Interviewer: The surface this nanobody covers on the bacterial glycine cleavage system H protein spans strands rich in glutamates and nonpolar side chains, nearby loops and a helical patch.

The target sequence is: MTTYYSEDHEWITVEGDTATLGITKHAADQLGEVVFIEQQDSGEEFEKGGEIGVIESVKAASEIYAPLDGEITEVNEDLADNPSALNEDPEGAAWIYKIKLSDSSQLEDLMDLDGYKALIG

The starting binder is: EVQLVESGGGVVQPGRSLRLSCAASGFTFKFSSMHWVRQAPGKGLEWIGNIRSRGITDYNPSLKSLVTISRDDSTNTLYLQMNSLRAEDTAIYYCARARSYLGDGTYYFDYWGKGTLVTVSS

Predicted starting complex, target first:
Amino acid sequence: MTTYYSEDHEWITVEGDTATLGITKHAADQLGEVVFIEQQDSGEEFEKGGEIGVIESVKAASEIYAPLDGEITEVNEDLADNPSALNEDPEGAAWIYKIKLSDSSQLEDLMDLDGYKALIG
Amino acid sequence: EVQLVESGGGVVQPGRSLRLSCAASGFTFKFSSMHWVRQAPGKGLEWIGNIRSRGITDYNPSLKSLVTISRDDSTNTLYLQMNSLRAEDTAIYYCARARSYLGDGTYYFDYWGKGTLVTVSS
Repeated sequence: MTTYYSEDHEWITVEGDTATLGITKHAADQLGEVVFIEQQDSGEEFEKGGEIGVIESVKAASEIYAPLDGEITEVNEDLADNPSALNEDPEGAAWIYKIKLSDSSQLEDLMDLDGYKALIG
Repeated sequence: EVQLVESGGGVVQPGRSLRLSCAASGFTFKFSSMHWVRQAPGKGLEWIGNIRSRGITDYNPSLKSLVTISRDDSTNTLYLQMNSLRAEDTAIYYCARARSYLGDGTYYFDYWGKGTLVTVSS
């Protein structure tokens, strides 16, 4: 089980050809108080860079962009009723999607934790 | 492939209204921040406004009373309603998609339509 990070402040924890995706603590801190999230349904396919959701905070709305190709297999439905979970435990309980990877070689374009720490300074 | 195609431009008399359309394809329209921008002859680009997910709009303050932006997510179509048109509203009108990254606060325009010409003339 290995965790990767994107330049867009997502974490992806991979086990085999499946993964769990969410936003980093850094992203949650920059957003401020999250008040709304809009998610895709299970079964939706996506491509790297494609829009897979919207997070709205008291400061702004931002889009969630897919860090790689895949298909949504599970949606964290608790987030719609409790979007502040993204502030409280973004890298744990507030996972956004479980996904099936289409092309695991795309993980090579992502960072490990040390690389991500260097990005956010 | 992302495509944005504007339509509805043409010659219109001063004081009239006009609605422009932008047909979008190749991306998840309902999540995207969509913008209208215009360019009058010999001038730079002027941002008109945007509409983002859930239909929330923001406008250039100088144009706010003259325009309305709307979207139809079922047909992937962006609209610009313009009222009480004046000769100074003569311009090429573009729709554009912007990316809005987590915690950034800045719009990054990555795709533009080819534009539709509006000429306000008697």

Designer: All structures and binding outcomes here are computational estimates, and none has been measured. Numbering runs sequentially along each chain, without an antibody scheme. Each round changes the reference, meaning the best binder so far.

Interviewer: Is the S33T, R97G variant a poorer binder than the starting design?

Designer: Yes, far poorer in the prediction, so the reference stays. Binder S33 in CDR1 hydrogen-bonds through its backbone to target E63, and R97 in CDR3 forms a salt bridge with target E51. Glycine cannot pair with that charge, but the variant has no reliable placement, and either change could be responsible.

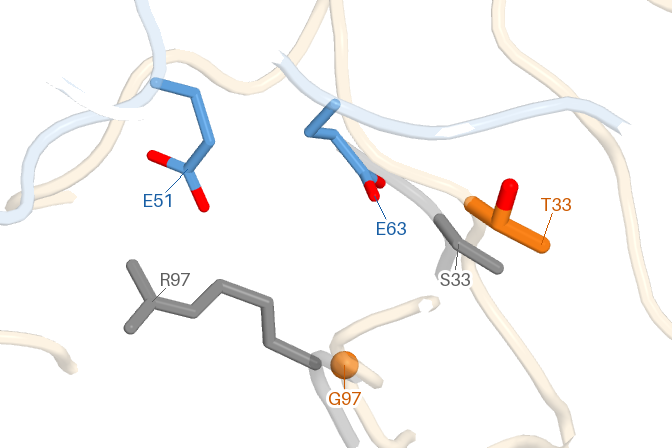
S33T and R97G by target E51 and E63, with old side chains gray, new ones orange and target residues blue. The close-ups each come from a single predicted structure, whose polar contacts are dashed; the text follows the consensus of the predictions, so the two can differ.

Interviewer: Before I order F31L with G103V, do they hurt binding?

Designer: No, they are predicted to help, and become the reference. In CDR1, leucine keeps phenylalanine's contacts with target E38, Q40, E51, I52 and V54, though binder T28 loses a hydrogen bond. In CDR3, glycine only grazes the target, whereas valine rests against its H9, A27 and Q30, plausibly filling space beside the helix.

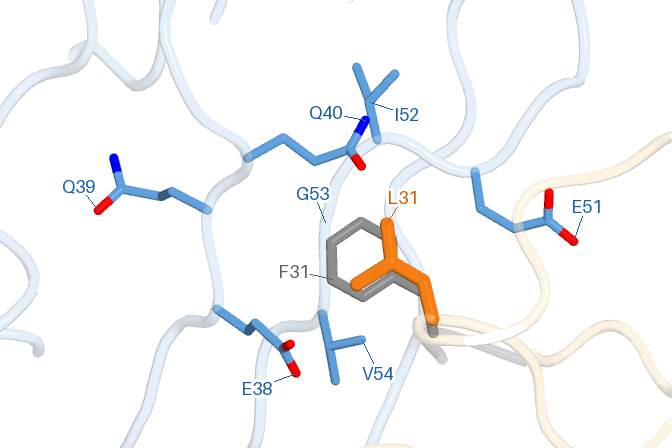
F31L among target E38, Q40, E51, I52 and V54.

Interviewer: Is binding preserved with R99Y and S100H?

Designer: No, predicted binding falls sharply, and neither is kept. In CDR3, R99 pairs with target E51, bonds to the G49 backbone and leans on Y65. Binder S100 hydrogen-bonds with target A61, E63 and Y65. Two rings might disrupt this polar network, though no dependable complex emerges to show how.

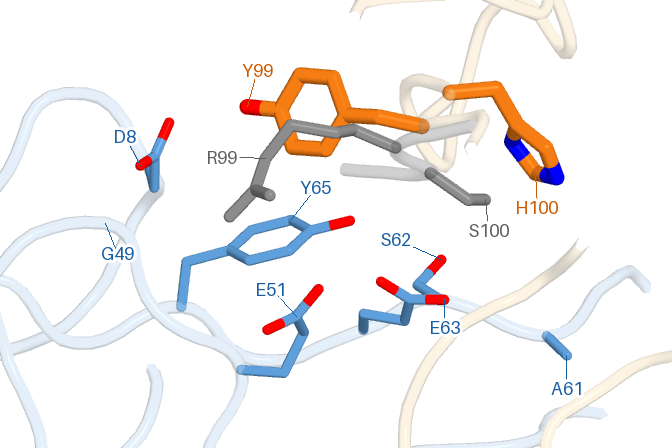
R99Y and S100H overlaid on the earlier pose, near target G49, E51, E63 and Y65.

Interviewer: Does S33F with S100T make a poorer binder?

Designer: No, a better one in the model, and our new reference. Binder F33 keeps serine's backbone bond and adds packing against target V54, A61, S62 and E63. Binder T100 trades serine's bond to target A61 for packing on S62 and a side-chain bond to E63. Covering this strand may outweigh the contacts that binder R99 and Y101 give up.

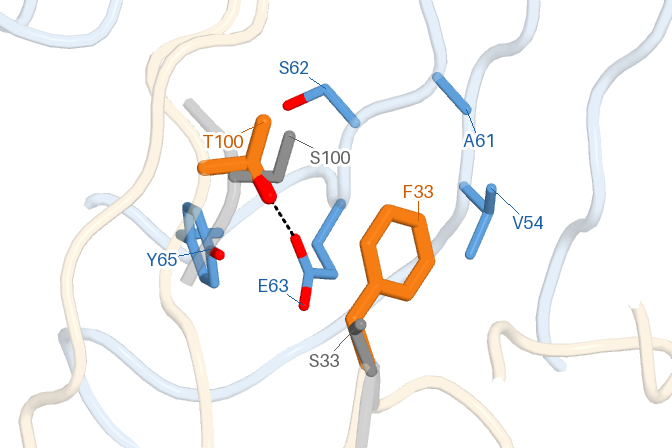
S33F and S100T with target V54, A61, S62, E63 and Y65.

Interviewer: Would K30S with R52I hurt binding?

Designer: No, the pair is computed to be essentially neutral, and the reference stays. Binder position 30 only skims the target either way. In CDR2, isoleucine loses arginine's salt bridge to target E56 and most contact with A61. That bridge may be dispensable, or offset by binder R54 settling against target E56.

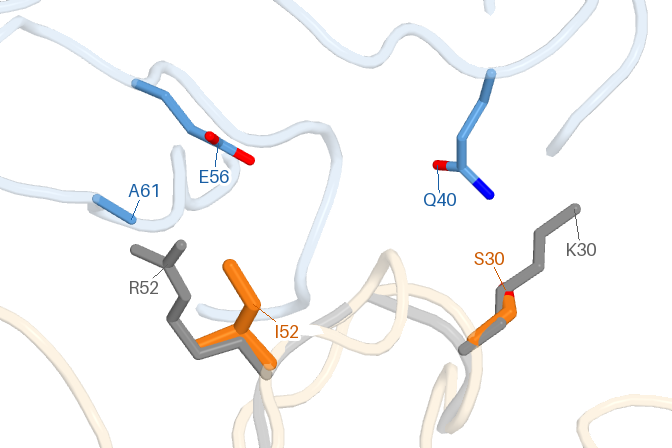
K30S and R52I near target Q40, E56 and A61.

Interviewer: Does binding hold up with F33L and Y101F?

Designer: No, it is predicted to weaken, so both are dropped. Binder L33 retains the backbone bond to target E63 but loses the ring's packing across the strands. Binder position 101 merely brushes target S62 before and after, making the lost F33 ring the likelier cause.

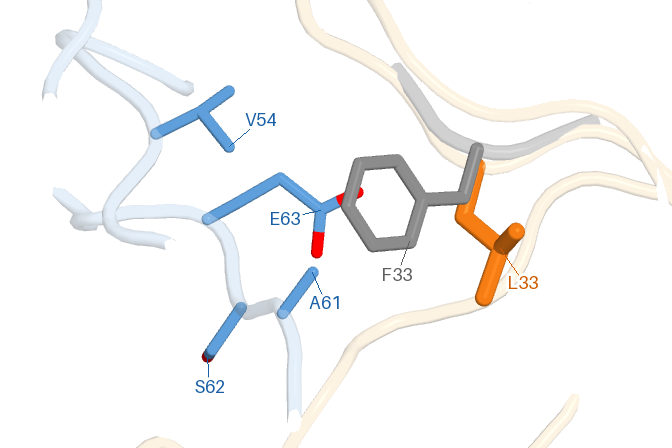
F33L beside target V54, A61, S62 and E63.

Interviewer: Is the R52N, T100V variant poorer than the reference?

Designer: Yes, much poorer by prediction, and it is set aside without a credible bound arrangement. Asparagine lacks the charge that pairs with target E56, and valine lacks the hydroxyl that bonds to target E63. Since losing binder R52 is tolerated in the isoleucine variant, I suspect the hydroxyl.

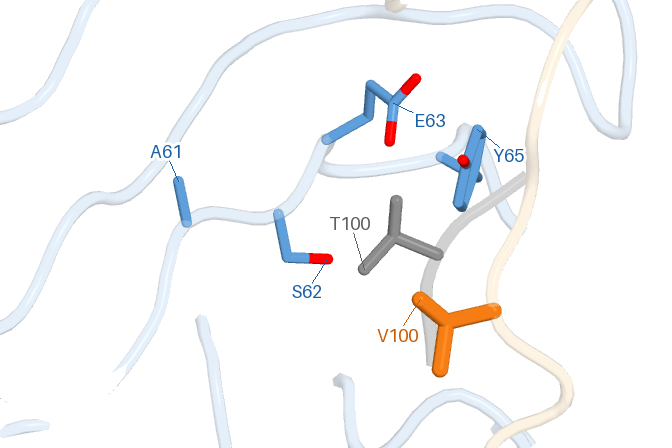
T100V overlaid on the earlier pose, by target S62, E63 and Y65.

Interviewer: Before F33K and T100L go on the order sheet, do they hurt?

Designer: Yes, modelled binding suffers badly, and the reference stands. Lysine replaces the ring covering target V54 and A61 with a charge, while leucine cannot make threonine's side-chain bond to target E63. Either could matter, since the variant's position is uncertain.

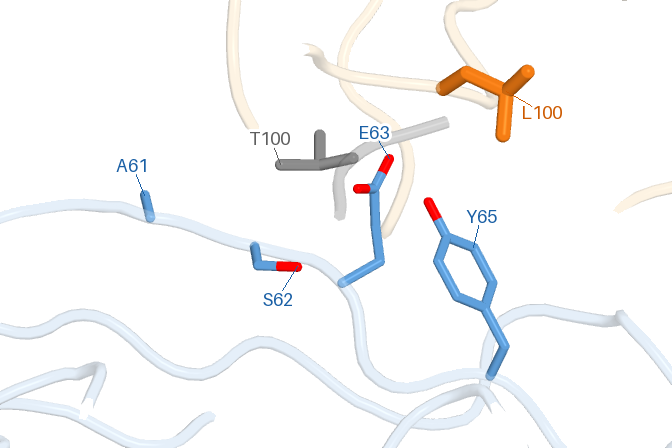
T100L overlaid on the earlier pose, by target S62, E63 and Y65.

Interviewer: Is binding preserved with K30S and V103G?

Designer: No, the prediction is weaker, so neither stays. Binder position 30 loses only a faint touch on target Q40, but glycine gives up valine's packing on target H9, A27 and Q30. K30S also appears in the neutral round, which points toward the missing valine.

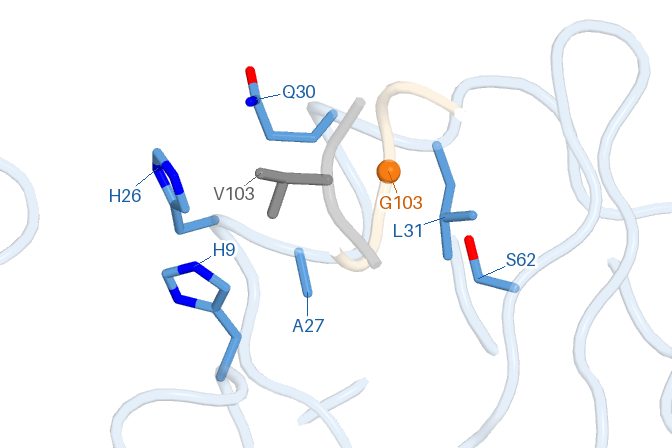
V103G facing target H9, A27, Q30 and L31.

Interviewer: Does K30R with V103A give a poorer binder?

Designer: Yes, a far poorer one in the model, and it is discarded. Alanine still reaches target H9 and Q30, but not A27. Binder R30, unlike lysine, bridges to target E38, while binder S53 loses its bond there and L102 loses target L31. Even glycine at 103 costs less in the previous round, so arginine may be disturbing the neighbouring contacts.

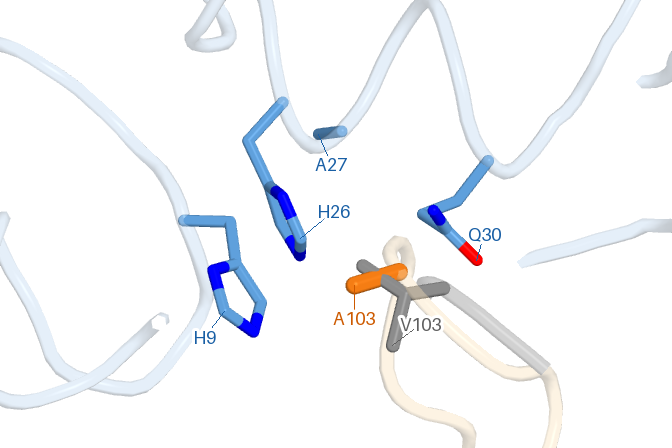
V103A facing target H9, H26, A27 and Q30.

Interviewer: Would R54Q, Y101I and L102I together hurt binding?

Designer: No, they are expected to help, and all enter the reference. In CDR2, glutamine stays against target F36 and swaps the E56 salt bridge for packing and a hydrogen bond at E38. Binder I102 keeps leucine's contacts with target A27 and L31 and adds H9 and S62, suggesting its branching fits better. Binder position 101 goes from marginal contact to nothing steady. No single change can take the credit.

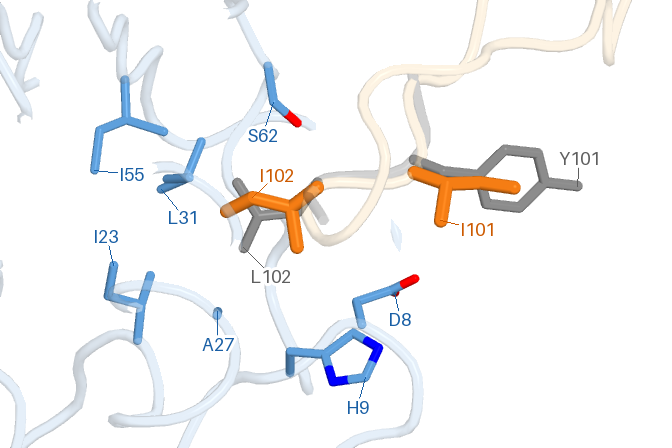
Y101I and L102I near target H9, A27, L31 and S62.

Interviewer: Is binding maintained with Q54R and V103G?

Designer: No, computed binding drops, and the reference holds. Arginine regains target E56 but leaves E38. Glycine again surrenders the packing on target H9, A27 and Q30, and binder L31 slips off target G53 and V54. This fits a useful role for valine without isolating it.

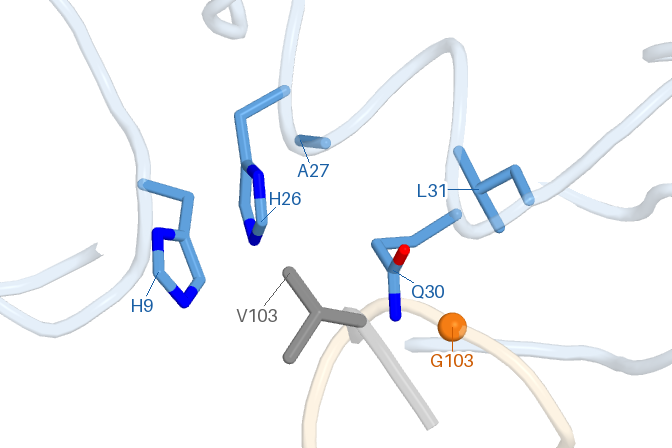
V103G beside target H9, H26, A27, Q30 and L31.

Interviewer: Is the L31Y, I102F variant a poorer binder?

Designer: Yes, it is predicted to be far poorer, and is not kept. Binder L31 nestles among target E38, Q40 and E51 through V54, while I102 fits between target H9, A27, L31 and S62. The rings may crowd these sites, though no convincing pose is available to confirm that.

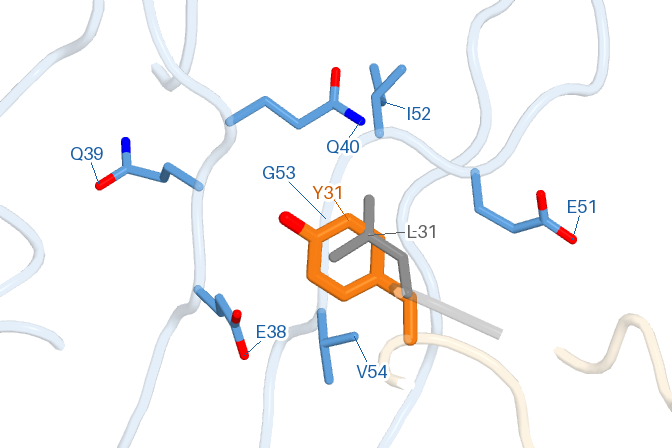
L31Y among target E38, Q40, E51 and V54.

Interviewer: If I order T28H with Q54I, does binding suffer?

Designer: Yes, heavily in the prediction, so we keep the reference. In CDR1, histidine turns a glancing contact with target Q40 into packing and a hydrogen bond. Isoleucine keeps target F36 but loses E38, as does binder S53. Leaving that carboxylate without these partners may outweigh the gain.

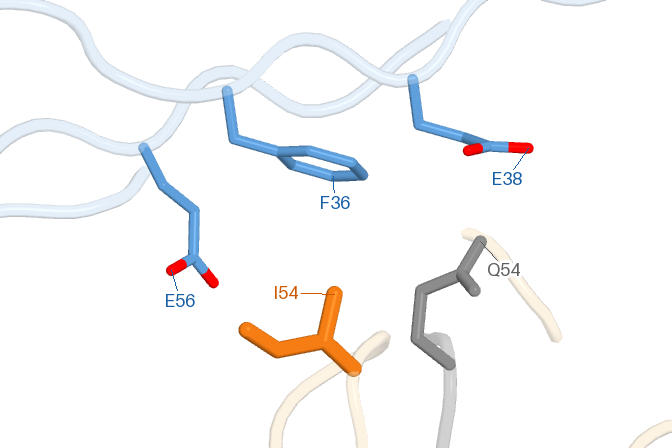
Q54I with target F36, E38 and E56.

Interviewer: Is binding preserved with T28V, F33Y and R99S?

Designer: No, modelled binding is greatly reduced, and none carries forward. Binder T28 is peripheral, but serine is unlikely to replace R99's reach to target D8, G49 and Y65. Tyrosine adds a hydroxyl to the ring lying on target V54 and A61. With no trustworthy pose, the cause stays open.

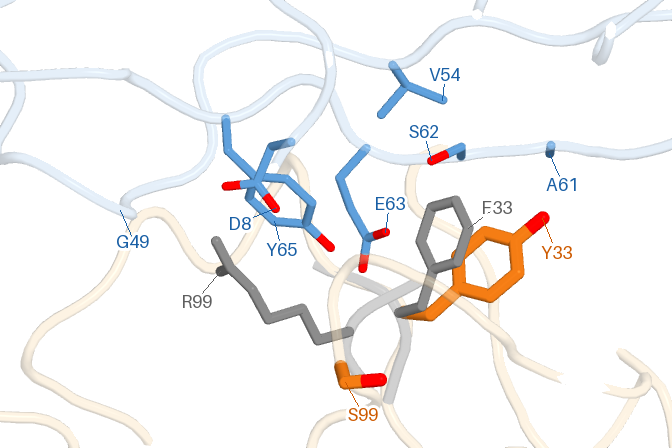
F33Y and R99S overlaid on the earlier pose, near target D8, V54, E63 and Y65.

Interviewer: Does F33T with I102F bind more poorly?

Designer: Yes, far more poorly by computation, leaving the reference unchanged. Threonine probably cannot cover target V54 and A61 through E63 as the ring does, and phenylalanine may overfill isoleucine's place by the target helix. Both are inferences, as the variant's placement is unresolved.

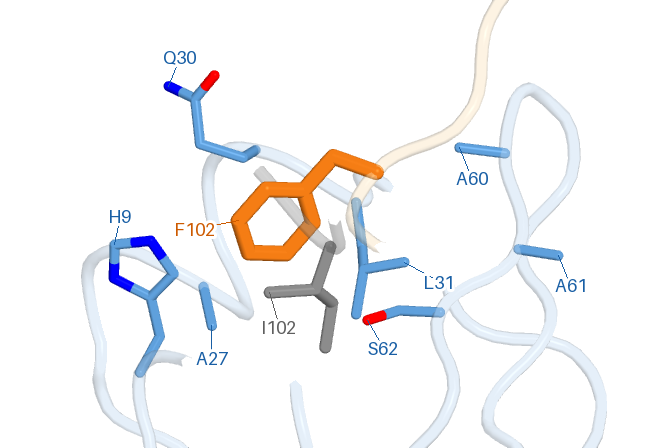
I102F among target H9, A27, L31 and S62.

Interviewer: Would T28I with F33Y hurt binding?

Designer: Yes, predicted binding suffers severely, with no settled pose, and both are dropped. Binder T28 only skirts target Q40 and E51, whereas F33 lies against the strands. Both tyrosine variants at 33 fare badly, suggesting its hydroxyl is hard to accommodate, although it is never tested alone.

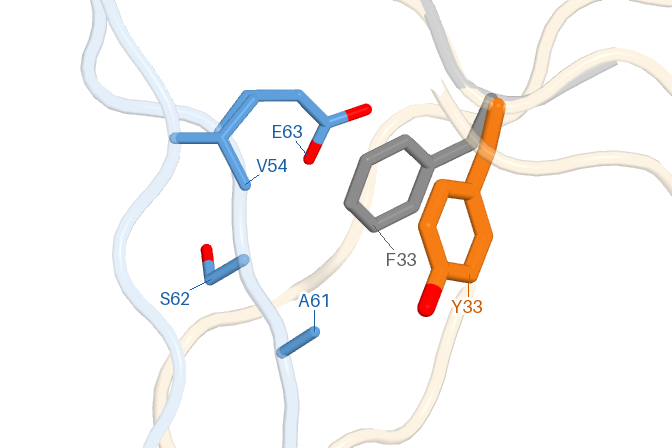
F33Y overlaid on the earlier pose, by target V54, A61, S62 and E63.

Interviewer: Which design comes out best?

Designer: The one carrying F31L, S33F, R54Q, S100T, Y101I, L102I and G103V. It is predicted to bind far better than the start, with a confidently modelled interface.

Its sequence is: EVQLVESGGGVVQPGRSLRLSCAASGFTFKLSFMHWVRQAPGKGLEWIGNIRSQGITDYNPSLKSLVTISRDDSTNTLYLQMNSLRAEDTAIYYCARARTIIVDGTYYFDYWGKGTLVTVSS

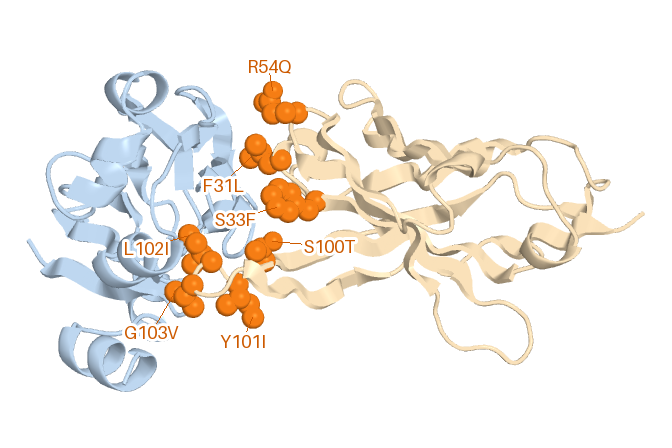
The final complex, with the target pale blue, the binder pale orange and changed side chains as orange spheres.

Interviewer: So what does this target want from a binder?

Designer: The predictions favor closely fitted nonpolar side chains: binder L31 and F33 over the strands, with branched I102 and V103 against target H9 and the helix. Around them, they favor partners for the acidic residues: binder S53 and Q54 for target E38, T100 for target E63, R97 for target E51 and R99 for target D8. Binder R52's salt bridge looks more negotiable.

Because the changes come in groups, single-position advice is tentative. Still, the predictions argue against replacing binder F33, even with tyrosine, putting a ring at 102, shrinking 103, removing the hydroxyl at 100 or the arginines at 97 and 99, and depriving target E38 of its hydrogen bonds.